# Tuning a minibinder against an LpdD-like chaperone-like domain

The binder covers a surface formed by two helices and neighbouring strands of the target, an LpdD-like chaperone-like domain-containing protein from a Thorarchaeota archaeon. Every structure and binding verdict here comes from computation, not experiment.

Target sequence: MKLEREYRSRKITLEARWIGDDFATTIYGGDAAHIGGVSIATVSESKHRGVPTVSVSTVSVPGHKEFVLSAPLAERICRRTHCTVTLMLGVHFDDATSGDIDAVSSLLEDLVSEMLSKMPTKNG

Starting binder, 64 residues: SSSDTVFVYRNYLRLWRGKITPAQFRARVERRLARIGDPADRAEIRRIARDLLRDFANGASPFR

In silico complex, binder last:
Amino acid sequence: MKLEREYRSRKITLEARWIGDDFATTIYGGDAAHIGGVSIATVSESKHRGVPTVSVSTVSVPGHKEFVLSAPLAERICRRTHCTVTLMLGVHFDDATSGDIDAVSSLLEDLVSEMLSKMPTKNG
Amino acid sequence: SSSDTVFVYRNYLRLWRGKITPAQFRARVERRLARIGDPADRAEIRRIARDLLRDFANGASPFR
């Protein structure tokens, strides 16, 4: 699956695929696409009865701060799909303002929402 | 726990998006810390939040 958005005349691309029963997603672009960080989310058995939990781990490239979004997004994808998921995020914009950060953050949330709407569901 | 860490990250993103102030970020983290019983977990969350506020003060944005 490949989805695209534009912001400030720059492309932001989401690519995603199944890895067996697991789901791998990458989001990259802006003024300079790169690898900023990777979050992995999985459903784990809760020690509290009847409540499954989502565990999230993140590894970041030094100096990159995309983990503040990749971790919550990976958690969201995992909660919605019940799959083990990875989310790599690497988006850069020169001189990003608070308004740019807000707009790009909303755009990334919308990309994930579109991805989730296009994922196969079990037909009962 | 990782859910406590994700809570902190979600609020730190709100700080960068201009939706809350640094004081409000700290207050939200303190309220979460009150719900954490394990002293080691509390210390880790407190360290993460302190480091994130330092990054914010230095202008190290999520998309920089």

Each round is compared with the parent, the best design so far. Changes always refer to the binder.

## The C-terminal loop and helix 1

Round 1 makes V6I + P62H + F63A, and predicted binding is sharply reduced. The model cannot place this variant reliably. In the parent, helix 1's Val6 touches target Val56, Pro72 and Glu75, while loop residue Pro62 rests on target Val68. Binder Phe63 sits among target Leu69, Val91, Ile101, Val104 and Leu108. Alanine would leave that hydrophobic pocket largely empty, a plausible but unisolated cause.

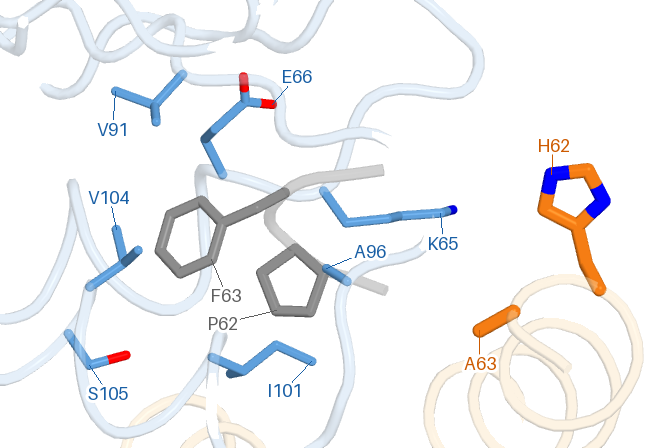
F63A and P62H overlaid on the parent's pose, with old side chains gray, new ones orange and target residues, including Val91, Ile101 and Val104, blue. Each close-up shows one of several predicted models, with close polar atoms joined by dashes; some don't hold up in repeat predictions, and the text doesn't count them.

Round 2, Y9F + R17N + S61R, has a strongly negative predicted effect. No dependable pose emerges. On the parent's helix 1, Tyr9 lies against target Phe67, Val68, Ala71 and Pro72. Its Arg17 forms salt bridges with target Asp102 and Glu109 and a hydrogen bond with Ser106, a network that short, neutral asparagine is unlikely to maintain.

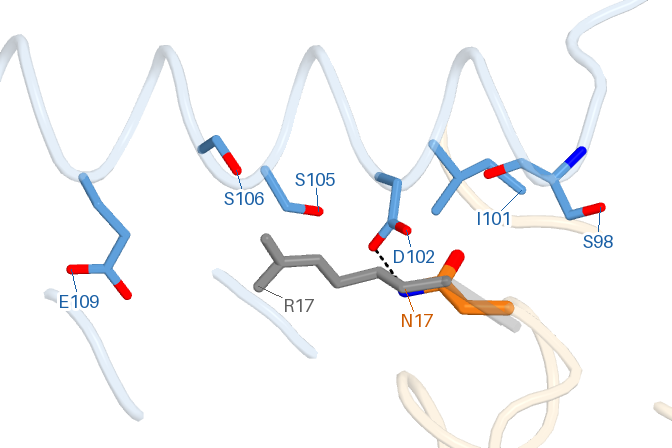
R17N beside target Asp102, Ser106 and Glu109.

Round 3 tries R17N + S61F, which is far less likely to bind, by the model. The pose is again uncertain. Binder loop residue Ser61 only grazes target Lys65 and Ile101, so suspicion falls on losing Arg17, although both rounds also add bulk at position 61.

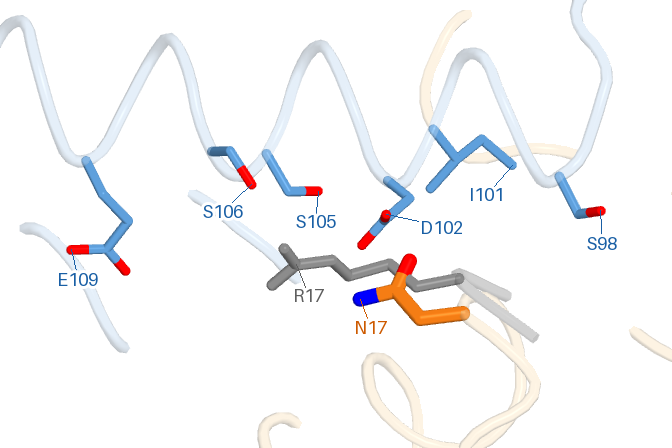
R17N with target Ile101, Asp102, Ser105 and Glu109.

## The chain ends and the adjoining helices

Round 4, S2L, greatly underperforms in silico. The variant has no convincing placement. Ser2, in the binder's N-terminal loop, touches target Ser55 and Val56 and hydrogen-bonds to the Val56 backbone. Leucine has no hydroxyl to offer, which suggests this strand edge suits a polar partner.

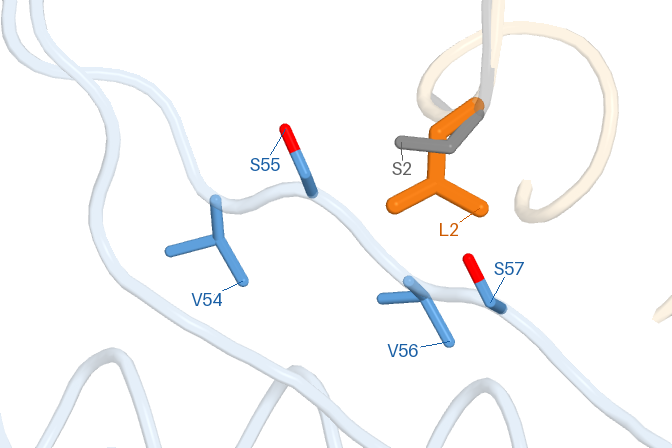
S2L overlaid on the parent's pose near target Ser55 and Val56.

Round 5 makes R64D, and predicted binding is essentially unchanged. With either charge, the binder's terminal residue merely brushes target His64 and His92, so its side chain probably matters little. The parent stays.

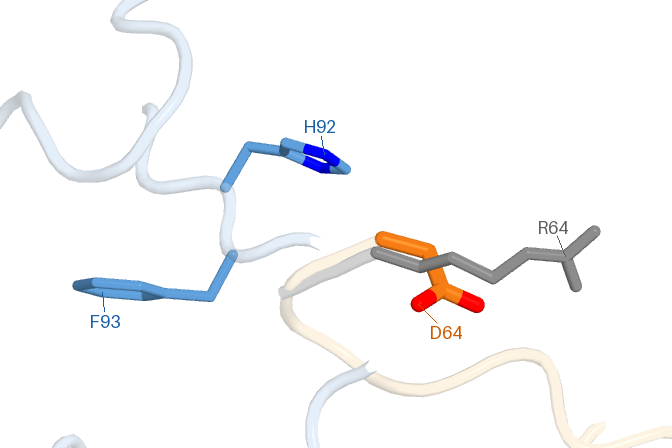
R64D beside target His92 and Phe93.

Round 6 tests V6I alone, giving a better predicted binder that becomes the parent. Isoleucine keeps valine's contacts with target Val56, Pro72 and Glu75 and adds Ala71. Its extra carbon probably fills the space between strand and helix more snugly. The Ala71 contact cannot be the whole explanation, since valine also made it in round 5.

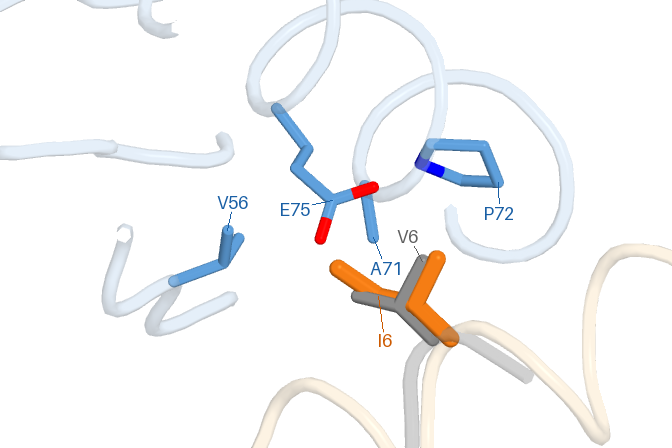
V6I among target Val56, Ala71, Pro72 and Glu75.

Round 7 combines G18L + S61E + R64T, and the predicted effect is heavily negative. No trustworthy complex results. All are binder loop positions with little side-chain contact: Gly18 skims target Ser98, Ser61 skims Lys65 and Ile101, and this parent's Arg64 has a backbone hydrogen bond to His92. Losing a flexible glycine might strain the turn after helix 1, but the contacts do not explain the result.

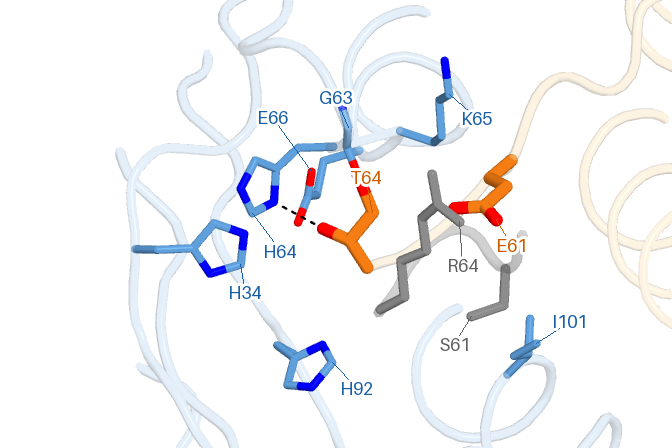
R64T and S61E near target His64, Lys65, His92 and Ile101.

Round 8, L52D, yields a much poorer predicted binder. Its pose is unresolved. Leu52, on binder helix 3, leans against target Phe67. Aspartate would put a charge beside that aromatic ring, and might also destabilise the binder's own helix.

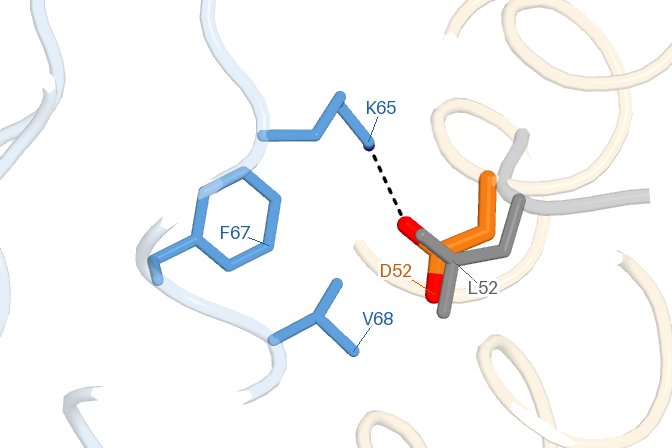
L52D next to target Lys65, Phe67 and Val68.

Round 9 brings I6M + R10K + S61A, and predicted binding is greatly reduced. On helix 1, Lys10 preserves arginine's contact with target Pro72 and salt bridge to Glu75, but Met6 no longer touches Glu75. Ala61 stays peripheral. Elsewhere, binder Ser2 loses its packing on target Val56, and Phe63 loses Leu69 and its hydrogen bond to His92, despite touching Glu66. These mild-looking changes may together shift the binder's seating.

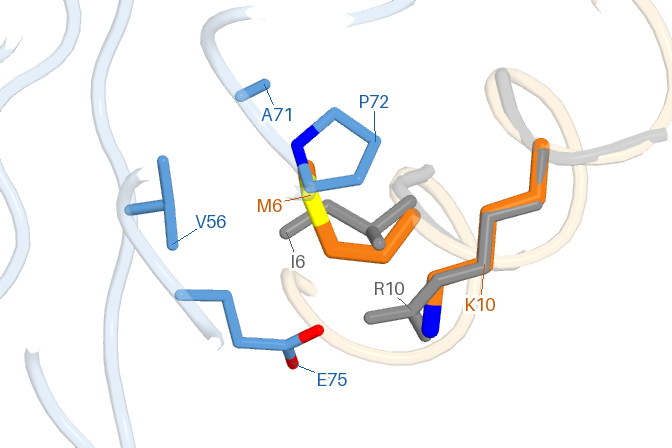
I6M and R10K facing target Val56, Ala71, Pro72 and Glu75.

## The hydrophobic pocket and the strand edge

Round 10 makes F63L, which performs about level with the parent in silico. Leucine keeps target Val91, Ile101 and Val104 and the backbone hydrogen bonds to His92 and Phe93. It gains Ala96 but misses Leu69 and Leu108. A smaller hydrophobe apparently suffices in this background, but Phe63 is retained.

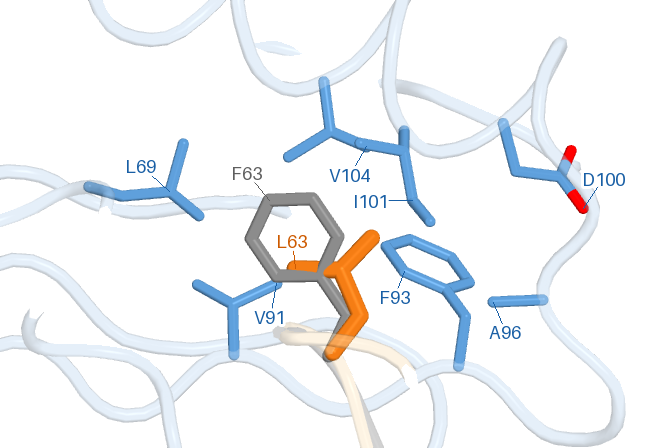
F63L among target Leu69, Val91, Ala96, Ile101 and Val104.

Round 11, S1N + A34G + R64N, has a positive predicted effect and supplies the new parent. Binder Ser1 had no lasting contact, whereas Asn1 rests on target Val56, pairs with it backbone to backbone, and hydrogen-bonds to the backbone and side chain of Thr58. Binder Ser2 gives up Val56. Gly34, on helix 2, makes no steady contact, and Asn64 only brushes the target. The new strand contacts are the likeliest explanation, though S1N is not tested alone.

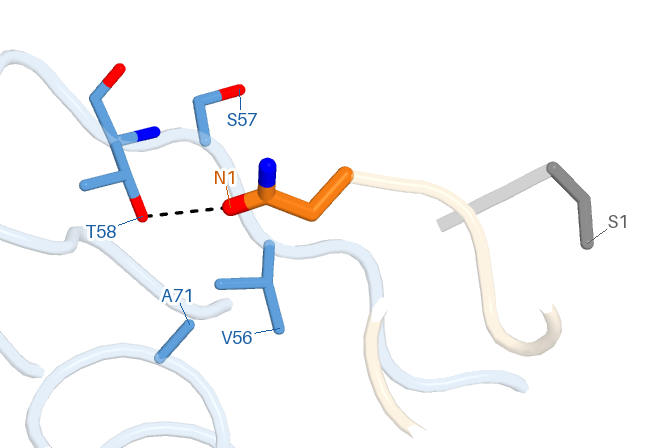
S1N near target Val56, Ser57 and Thr58, with the old binder overlaid on the new pose.

Round 12 tries N1Q + K19R + P62L, and the variant is much less likely to bind, by the model. Binder Gln1 keeps the hydrogen bonds but moves its packing from target Val56 to Ser57. Arg19, just after helix 1, retains the salt bridge to target Asp102. Leu62 keeps target Val68 and trades Leu69 for Lys65 and Ile101. So much survives that the drop is hard to explain, though proline's rigidity may help shape the C-terminal loop.

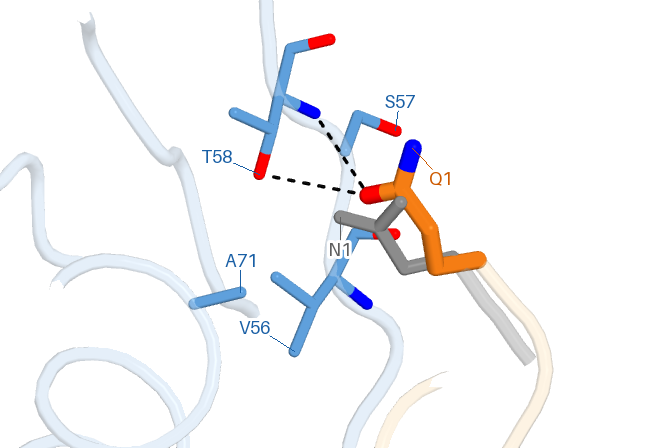
N1Q alongside target Val56, Ser57 and Thr58.

Round 13, R10S + L13P + A60V, underperforms by a wide margin in silico. Binder Ser10 loses the salt bridge to target Glu75, and Pro13 scarcely reaches Leu69, which leucine covered. Proline may also distort helix 1, consistent with binder Trp16, Arg17 and Lys19 losing polar links to target Ser98, Ser106 and Asp102, respectively. Loop residue Val60 gains packing on target Lys65, evidently too little to compensate.

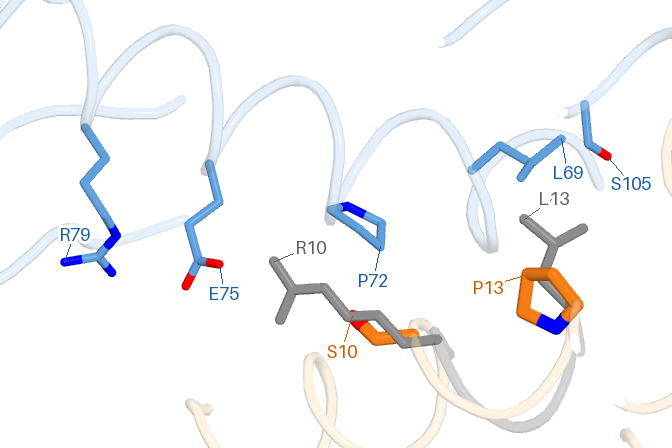
R10S and L13P opposite target Leu69, Pro72 and Glu75.

Round 14 applies F63L to the current parent, and predicted binding is reduced. As in round 10, leucine gains target Ala96 and loses Leu69 and Leu108. The contacts do not reveal why the outcomes differ, but a substitution tolerated in one background need not be tolerated in another.

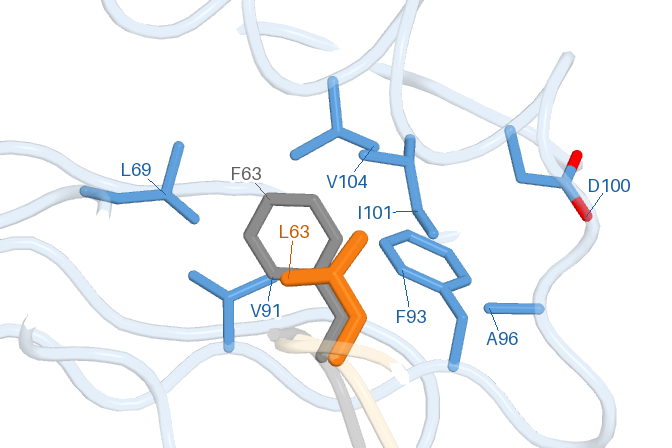
F63L with target Leu69, Val91, Phe93 and Val104.

Round 15 pairs N1F + L52M, producing a far poorer predicted binder. The model settles on no reliable arrangement. Phenylalanine lacks asparagine's side-chain hydrogen bonding at the target strand, and flexible methionine may fit target Phe67 less well than leucine. Either could be responsible.

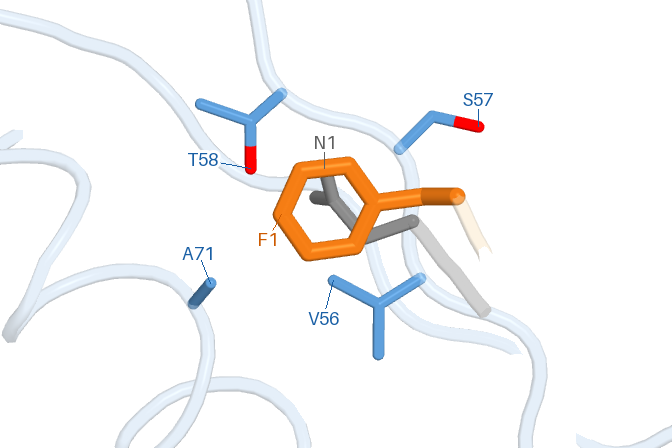
N1F near target Val56, Ser57 and Thr58.

## Helix 1 and the surrounding loops

Round 16 makes W16R + G18Y, with a negative predicted effect. Arg16, on binder helix 1, still touches target Ile101 but loses tryptophan's backbone hydrogen bond to Ser98. Binder Tyr18 now packs against Ser98 and hydrogen-bonds to it. However, the links from binder Arg17 to target Ser106 (a hydrogen bond), Lys19 to Asp102 and Leu52 to Phe67 disappear, which may outweigh the gains.

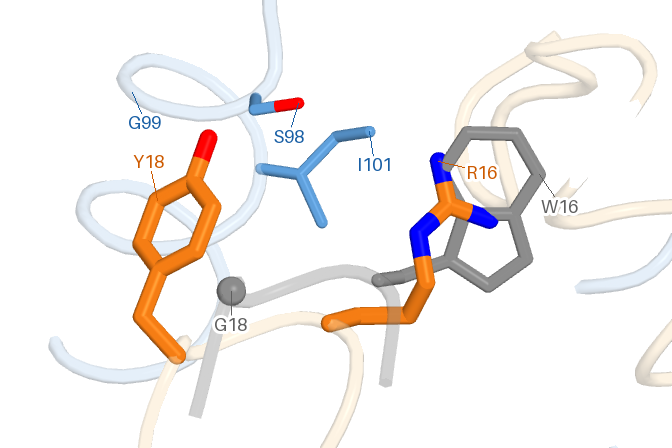
W16R and G18Y near target Ser98, Gly99 and Ile101.

Round 17 combines L52M + P62H + F63L, and predicted binding is severely reduced. No credible pose remains. The changes alter the binder's contact with target Phe67, the proline over Val68 and Leu69, and the pocket residue. F63L alone cost less, so the other substitutions probably add to the loss.

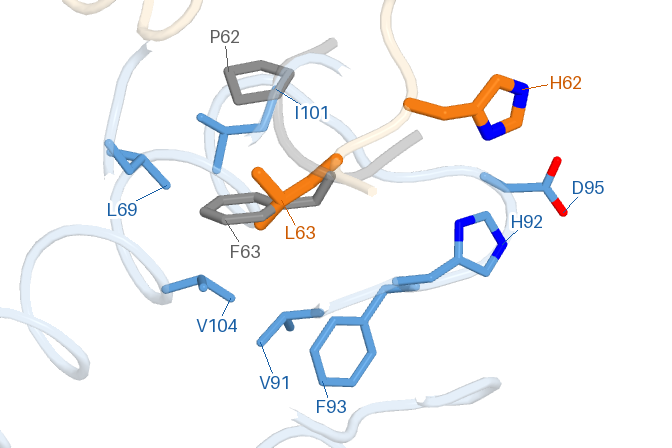
F63L and P62H near target Leu69, Val91, His92 and Ile101.

Round 18, Y12M + P22A, outperforms the parent in silico and replaces it. On helix 1, Tyr12 touched target Val68, while Met12 has no steady contact. Position 22, on helix 2, has none before or after. Binder Trp16 now packs against target Lys65 and Val68, giving up its hydrogen bond to Ser98, and binder Asp55 adds packing on Lys65. Removing the tyrosine ring may make room for tryptophan, although P22A could also contribute.

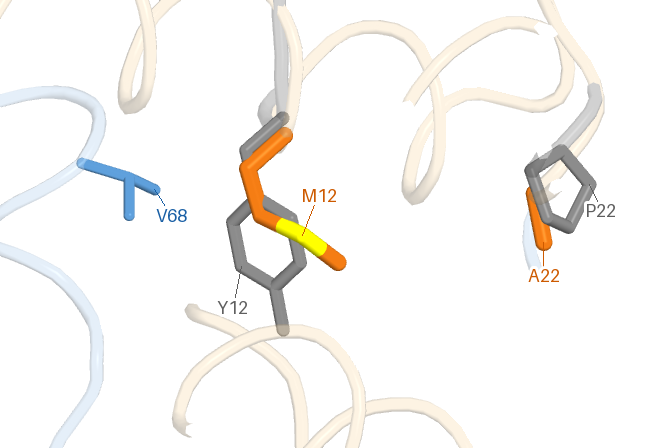
Y12M and P22A, with target Val68.

Round 19 tests R17L, which is less likely to bind, by the model. Leucine still touches target Ile101 and Asp102 and gains a backbone hydrogen bond to Ser98. It loses the salt bridges to Asp102 and Glu109 and the contacts with Ser105 and Ser106, and binder Asn1 loses much of its hold on the strand. This isolated change supports the idea that the acidic patch suits a long, positive side chain.

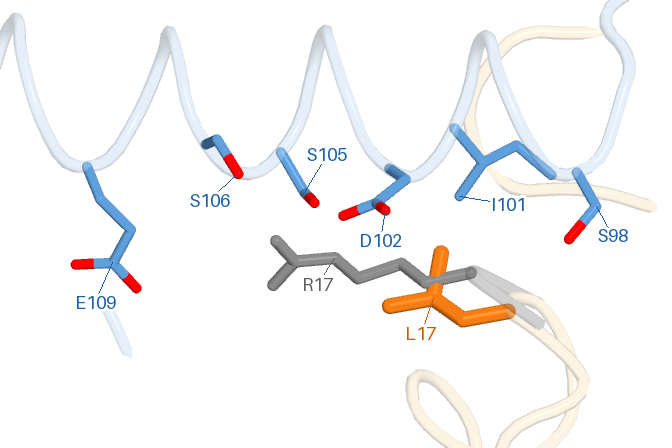
R17L opposite target Ser98, Ile101, Asp102 and Glu109.

## What the target wants from a binder

The best design comes from round 18 and carries S1N + V6I + Y12M + P22A + A34G + R64N. It is a far better predicted binder than the start, with a confidently modelled interface.

Final sequence: NSSDTIFVYRNMLRLWRGKITAAQFRARVERRLGRIGDPADRAEIRRIARDLLRDFANGASPFN

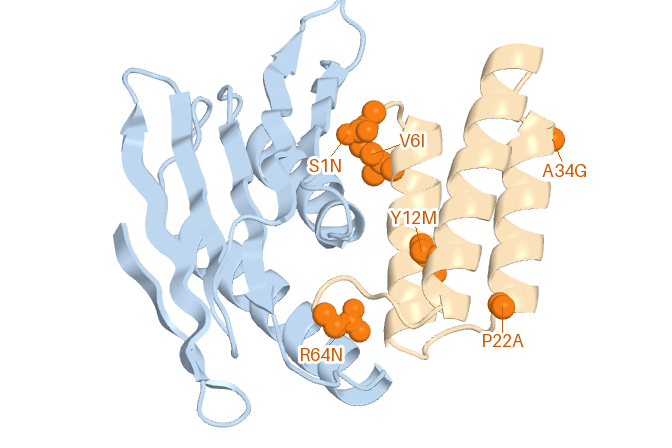
The final complex, with the target pale blue, the binder pale orange and side chains that differ from the start as orange spheres.

The predictions favor a hydrophobic centre. Binder Phe63 fills the pocket around target Val91, Ile101 and Leu108, where leucine at best breaks even. Ile6 suits target Val56 and Pro72 better than valine does, and Leu52 covers target Phe67. Binder Tyr9, Leu13, Trp16 and Pro62 cluster around target Val68, although none is tested alone.

Around that centre, they favor complementary charges: binder Arg17 toward target Asp102 and Glu109, Lys19 toward Asp102, Arg10 toward Glu75 and Asp55 toward Lys65. Of these, only Arg17 is probed in isolation. The strand at target Val56 and Thr58 appears to suit small polar residues, such as the binder's Asn1 and Ser2.

The predictions argue against leucine at binder position 2, aspartate at 52, a smaller residue at 63 and losing the charge at 17. With less certainty, because other changes came along, they also disfavor proline within helix 1 and replacing Gly18 or Pro62.